Mutations in a minibinder against a Flammeovirga lipoyl-binding domain-containing protein

Target (possibly one domain of the protein): MLNISVNDKVYSILKDKQSVVIDNKNYNIEYKETHPNVFNVNHEGQRYDIEILTADTSYKNVTLKINGKKVNLEAKSKLDQLLDQLGMNTKKGSQENLIKAPMPGKVLELLCKEGDQIEENENLIILEAMKMENILKAPMSGIIKKIDTAEGNSVDKGHVLIEIEKME

Starting binder: SDDPNARLLFFAFEFFVEIIGPKETGKNVRIIDIEETDDPNVAIATVEDEDGDTYEVTATIVN

Folding the sequences together gives this model.
Amino acid sequence: MLNISVNDKVYSILKDKQSVVIDNKNYNIEYKETHPNVFNVNHEGQRYDIEILTADTSYKNVTLKINGKKVNLEAKSKLDQLLDQLGMNTKKGSQENLIKAPMPGKVLELLCKEGDQIEENENLIILEAMKMENILKAPMSGIIKKIDTAEGNSVDKGHVLIEIEKME
Amino acid sequence: SDDPNARLLFFAFEFFVEIIGPKETGKNVRIIDIEETDDPNVAIATVEDEDGDTYEVTATIVN
């Protein structure tokens, strides 16, 4: 069961293959592709027409038209989120490369030690977030300057986990 | 009473799970969390694939 809050109202969502329950009402959704990239959905006497207006080749950026209203969908992997966070932090002029928790979670495993020489894309830490393992990788070659967490620790979004000293 | 923004965002996420995600990944995907934001036209879902990889999917209603 998933709960979604919109404008201070909470909706309960339970999904089965072609069934969704909102606010304890059974909500059967069937998708019918009427033309390429055009879908029709009928539910409780209401018709929803869904069209894929644009999509990039990776389908990470999609624009839908749902009953005449446009909805943008942007999908970011865990790596994409980390890269965005690092880019923003790097612009502040920091000479230290920091690995921060991209989401709340628990540290499952540290794959490096202080003083280790590491290479770009080397696995550094495994974080359990949203009931799944998320591997954080080195954004550059360098030396592990400091590890600001430990295995078993719970961490909040933005918590500094690892500091890397750039090699000359 | 129904909230038209919530229904729209919900359909967008459901469409992602049933149609878009499988095309992108070649795998089944599922929603594991949905968070509203300060903007009532924007919601964020966390989606997980069969290999345990997660995606943050942001749905934005364009007025």

All structures were computed, and each mutation's effect was inferred from the predicted interface rather than measured.

1. F10Y with I31F was predicted to be tolerated. In the binder's helix, F10 had packed against target I13, V20, I22 and I29, whereas the more polar tyrosine found no steady partner. Position 31, in the first strand, traded target L2 for V6. The binder shifted, and new contacts from its F11 to target I50 and I66 may have compensated. The starting design remained the template.

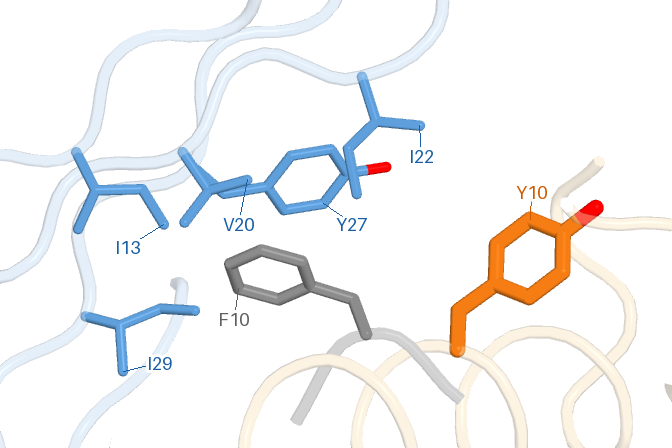
F10Y near target I13, V20, I22 and I29, with the old side chain gray, the new one orange and target residues blue. Here and below, any dashes link polar atoms that lie close in one sampled model; only those that persist from model to model count as bonds in the text.

2. I20Y with D53Y left predicted binding about the same. The helix tyrosine kept the isoleucine's contacts with target Y59 and V62 and added I52, suggesting room for a ring. Position 53, in the third strand, had no consistent contact before or after. Neither mutation was kept.

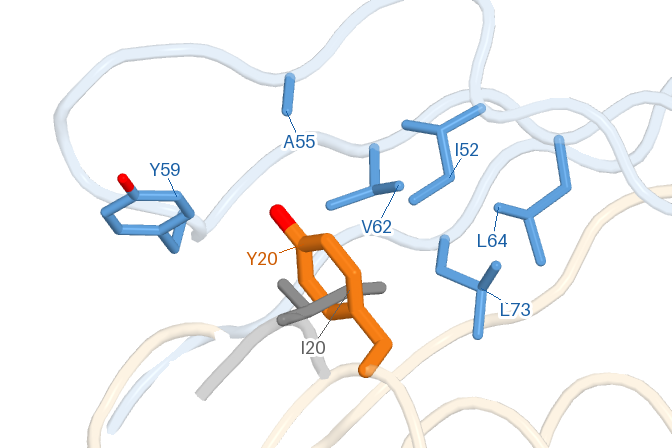
I20Y with target I52, Y59 and V62.

3. E56R made no appreciable difference to the prediction and was dropped. Both residues, in the third strand, packed on target Q81 and hydrogen-bonded to K76 backbone to backbone, a bond that needs no particular side-chain charge.

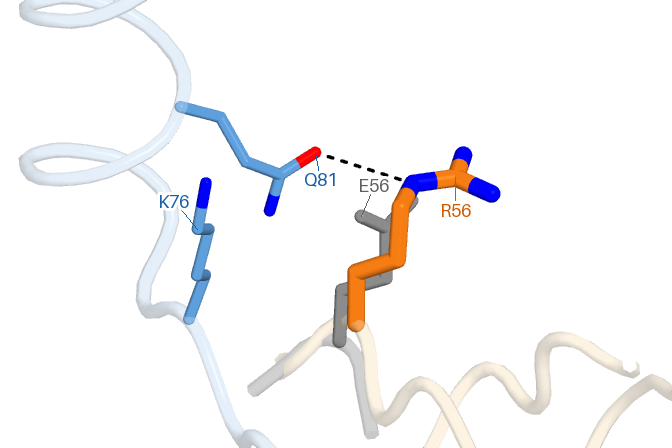
E56R with target K76 and Q81.

4. F11M was predicted to be advantageous. In the helix, phenylalanine had rested on target I29 and Y48; methionine kept Y48 and reached V41 and H43 instead of I29. The binder settled differently, bringing its F10 against target H43 too. A flexible nonpolar chain probably fitted this surface better than a rigid ring. This variant became the template.

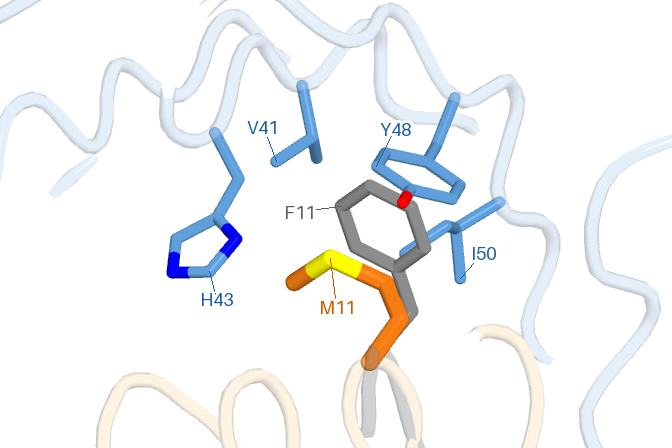
F11M with target V41, H43, Y48 and I50, the old binder overlaid on the new pose.

5. E24D with D53E came out level in the prediction. Helix residue E24 had lain against target Y59 and K60, and the shorter aspartate met S58 and Y59, while position 53 still lacked a partner. Both swaps preserved charge, and neither was retained.

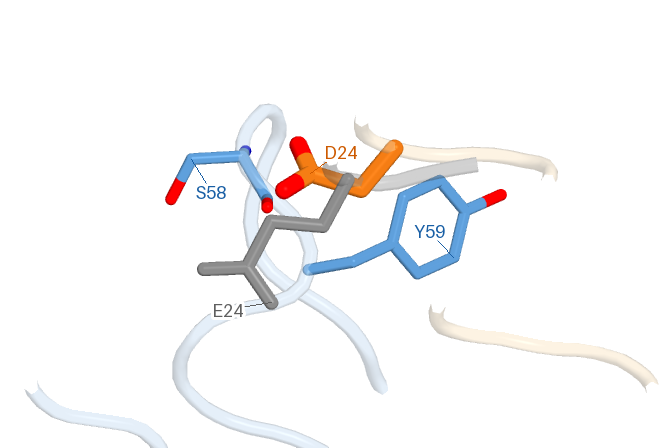
E24D with target S58 and Y59, the old binder overlaid on the new pose.

6. R7K was predicted to be tolerated. The helix arginine had packed on target Q46 and hydrogen-bonded to Y48, while lysine only grazed them. That hydrogen bond therefore seemed to contribute little. The template kept R7.

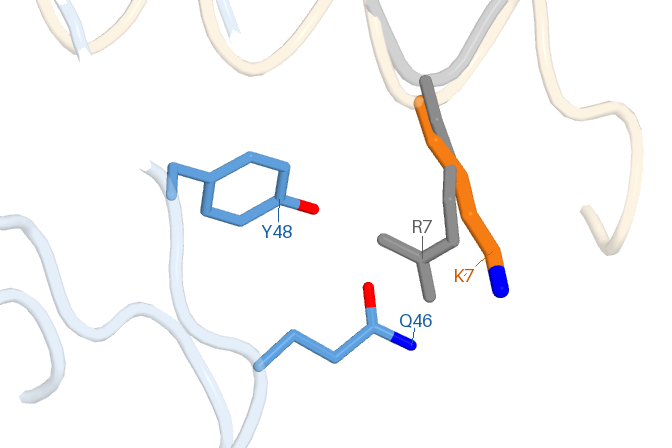
R7K with target Q46 and Y48.

7. M11L with E18R brought neither a predicted gain nor a loss. Leucine held target H43 and Y48 and exchanged V41 for I66. Farther along the helix, arginine lay on target Y31 as glutamate had, so that contact apparently accepted either charge. The template was unchanged.

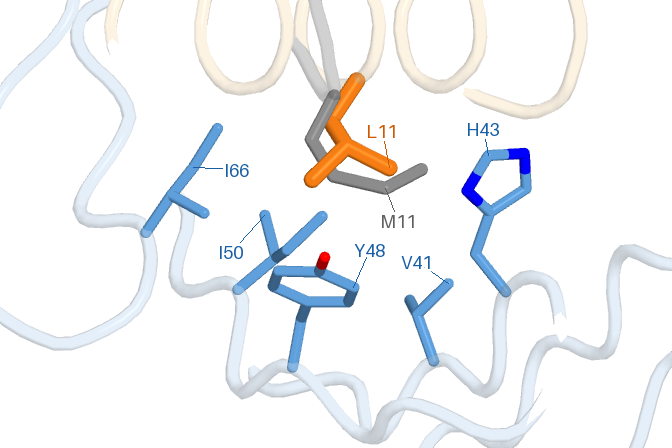
M11L with target V41, H43, Y48 and I66.

8. With P22Y and E56A, predicted binding held steady. Helix position 22 made no lasting target contact as either residue. Alanine at 56 preserved the backbone bond to target K76 and the contact with Q81, suggesting that the carboxylate was dispensable. Neither mutation was carried forward.

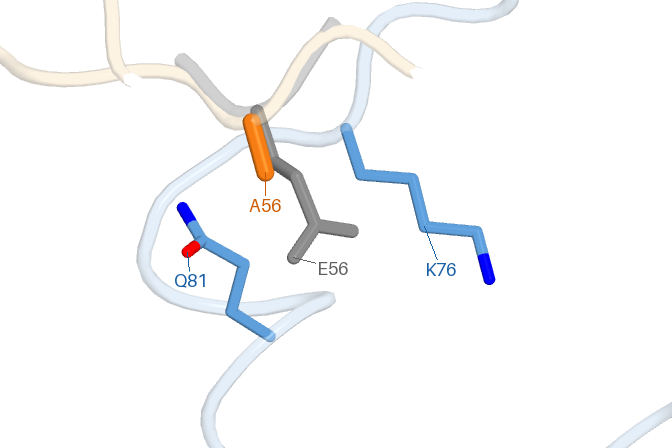
E56A with target K76 and Q81, the old binder overlaid on the new pose.

9. D51L with E56D was predicted to be neutral and was set aside. Loop position 51 gained no steady partner by becoming hydrophobic. The shorter acid at 56 lost target Q81 but kept the backbone bond to K76, which was probably the more important link.

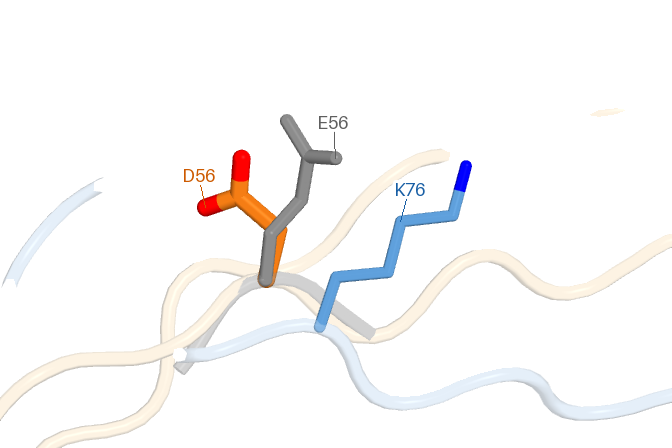
E56D with target K76, the old binder overlaid on the new pose.

10. F15Y was predicted to be severely damaging. From the helix, F15 had nestled among target F39, I50, I52 and L64; tyrosine kept only I50 and L64 as the binder moved. The added hydroxyl likely found neither room nor a hydrogen-bond partner in this nonpolar pocket. F15 stayed.

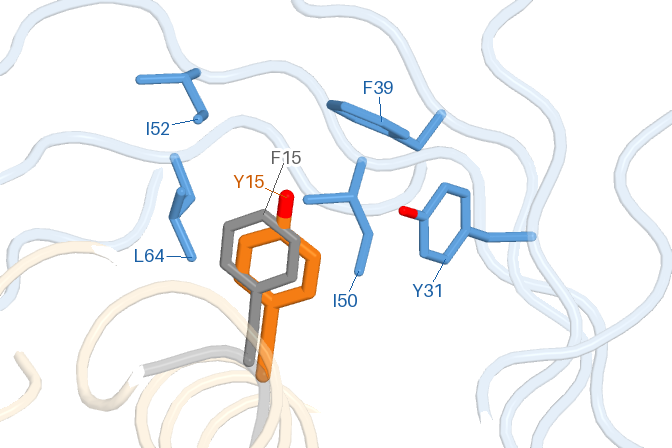
F15Y with target F39, I50, I52 and L64.

11. M11L alone left the prediction essentially unchanged. Leucine packed on target Y48 and I66, where methionine had met V41, H43 and Y48. Either aliphatic side chain seemed to serve, despite their different contacts, and the template kept methionine.

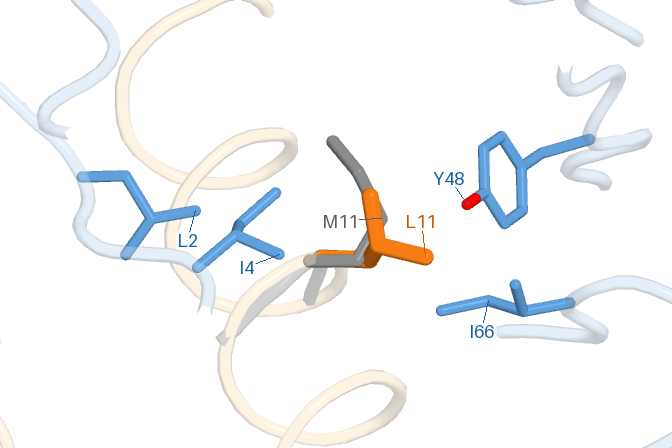
M11L with target Y48 and I66, the old binder overlaid on the new pose.

12. E56R, now alongside M11, was again predicted to be tolerated. The binder shifted, but arginine reproduced the glutamate's backbone bond to target K76 and its packing on Q81. It was not adopted.

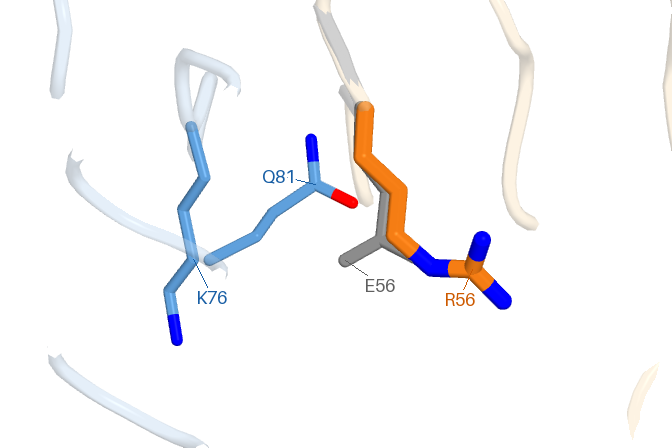
E56R with target K76 and Q81, the old binder overlaid on the new pose.

13. E24M came out ahead in the prediction. Methionine kept the glutamate's contacts with target Y59 and K60 and extended to A75, while binder I20 gained target I52 in the adjusted pose. A long, uncharged chain plausibly covered the tyrosine ring, the lysine's hydrocarbon stem and the alanine better than either acid could. M24 joined M11 in the template.

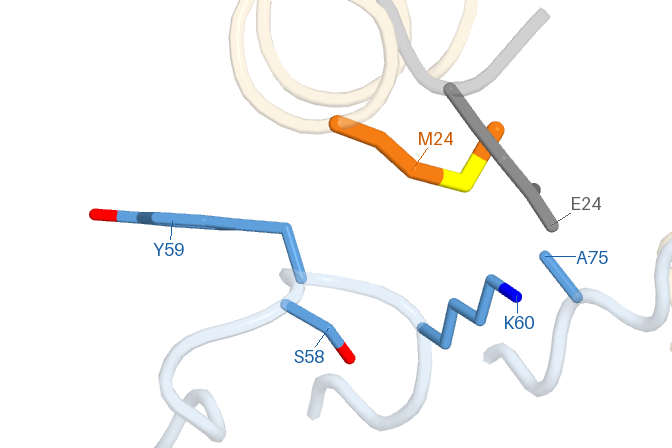
E24M with target Y59, K60 and A75.

14. For I20R with I61E, predicted binding was weaker. Binder I20 had packed on target I52, Y59 and V62, and arginine retained only I52. Position 61, in the third strand, merely brushed target K70 and V71, and also K69 once mutated. A charge on the hydrophobic patch around position 20 was a plausible cause, though the two mutations were not separated. Both were discarded.

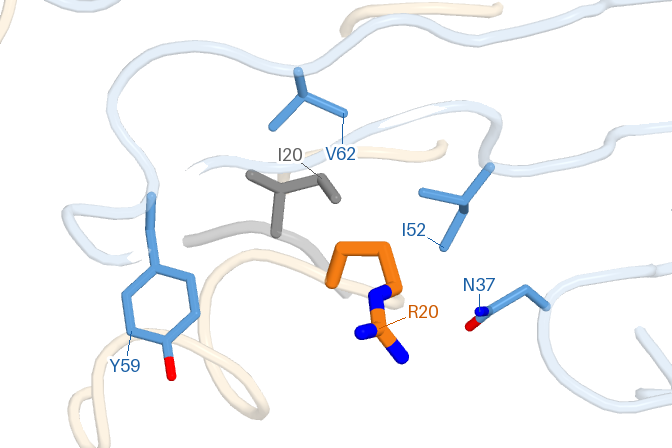
I20R with target I52, Y59 and V62.

15. E14L with E18P was predicted to strengthen binding. Binder E14 had touched target I29 and made a hydrogen bond to Y31 involving the backbone; leucine instead packed on V20, Y27 and H43. Proline at 18 kept target Y31 and added Q18. As the binder repositioned, its F10, F13 and V17 gained target Y27, L73 and V20 respectively, while its F16 left L73 and A75. Replacing two helix acids with nonpolar residues probably suited this largely hydrophobic surface, but neither could be credited alone. Both entered the template.

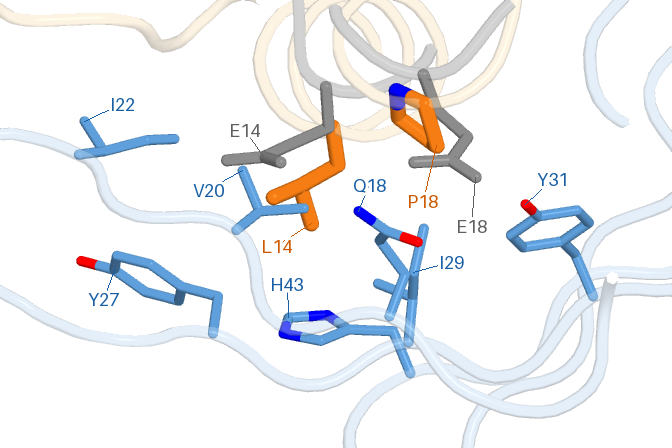
E14L and E18P with target Q18, V20, Y27, Y31 and H43.

16. On this template, E56R produced no clear predicted change. Glutamate had by now lost target Q81, and arginine restored that contact while keeping the backbone bond to K76. The contact appeared to be worth little, and E56 stayed.

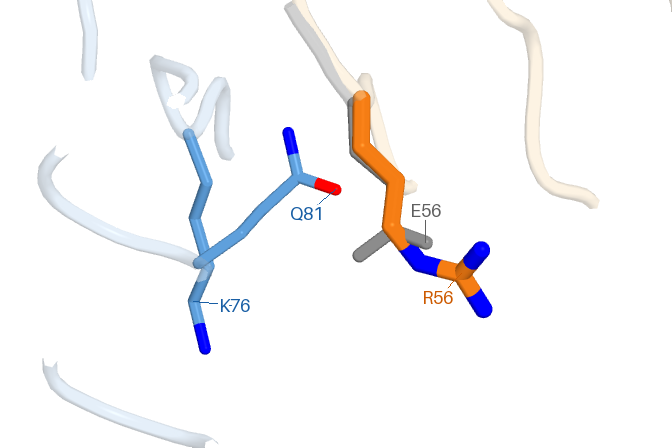
E56R with target K76 and Q81.

17. F13H with I20L was predicted to be tolerated. In the helix, histidine only skimmed target L73, on which phenylalanine had packed. Leucine matched the isoleucine's contacts with target I52 and V62, as might be expected of a similar hydrophobe. Neither mutation was kept.

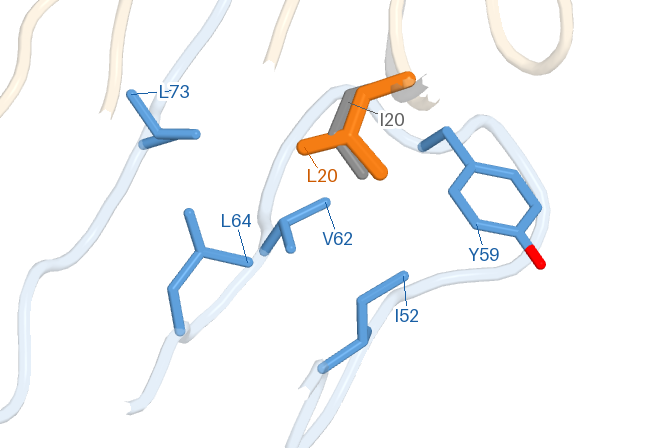
I20L with target I52 and V62.

18. I32L left predicted binding where it was. Both isomers, in the first strand, made only glancing contact with target D23, so their shape probably mattered little. The template kept I32.

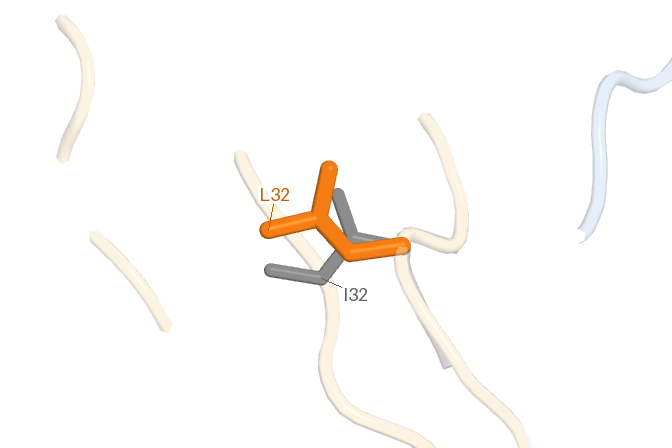
I32L, with no target residue close enough to be drawn.

19. V47I with E56R came out even with the template in the prediction. Position 47, in the second strand, had no stable target contact either way. Arginine once more added target Q81 to the backbone bond with K76. Neither was adopted.

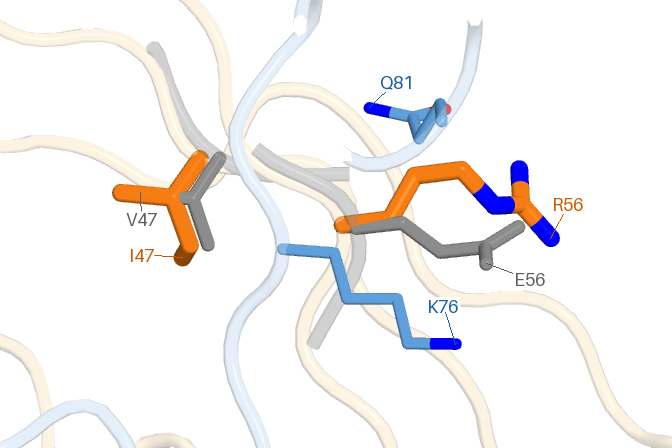
E56R and V47I, with target K76 and Q81.

The best design was variant 15, carrying F11M, E14L, E18P and E24M. Its modelled interface was confident, and it came out far ahead of the starting binder in the prediction.

Final binder: SDDPNARLLFMAFLFFVPIIGPKMTGKNVRIIDIEETDDPNVAIATVEDEDGDTYEVTATIVN

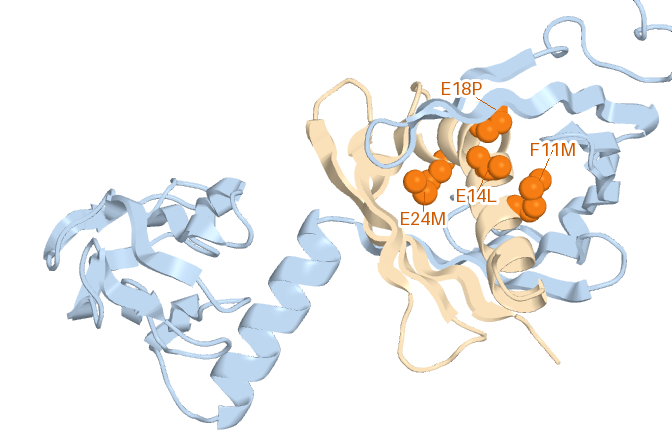
The final complex, with the target pale blue, the binder pale orange and the mutated side chains as orange spheres.

Against this target, the predictions favored a nonpolar helix face beside a paired strand. Binder position 15 was best left as phenylalanine, among target F39, V41, I50, I52 and L64. Position 11 preferred methionine or leucine near target Y48, and position 24 preferred methionine to an acid against target Y59, K60 and A75. Leucine at 14 and proline at 18 were favored as a pair, covering target Q18, V20, Y27, Y31 and H43. Position 20 accepted isoleucine, leucine or tyrosine beside target I52 and V62. Binder L8 and I19 added hydrophobic packing but were never varied.

Along the strand, binder T54, E56, T58, T60 and V62 made backbone hydrogen bonds to target K78, K76, E74, N72 and K70 respectively. Only position 56 among these was varied, and it accepted acidic, basic or small side chains. Mutations at binder positions 22, 32, 47, 51 and 53, which had little or no target contact, offered no predicted gain. The predictions argued most strongly against a hydroxyl on the ring at 15 and, less certainly, against new charges at 20 and 61, which were tested only together.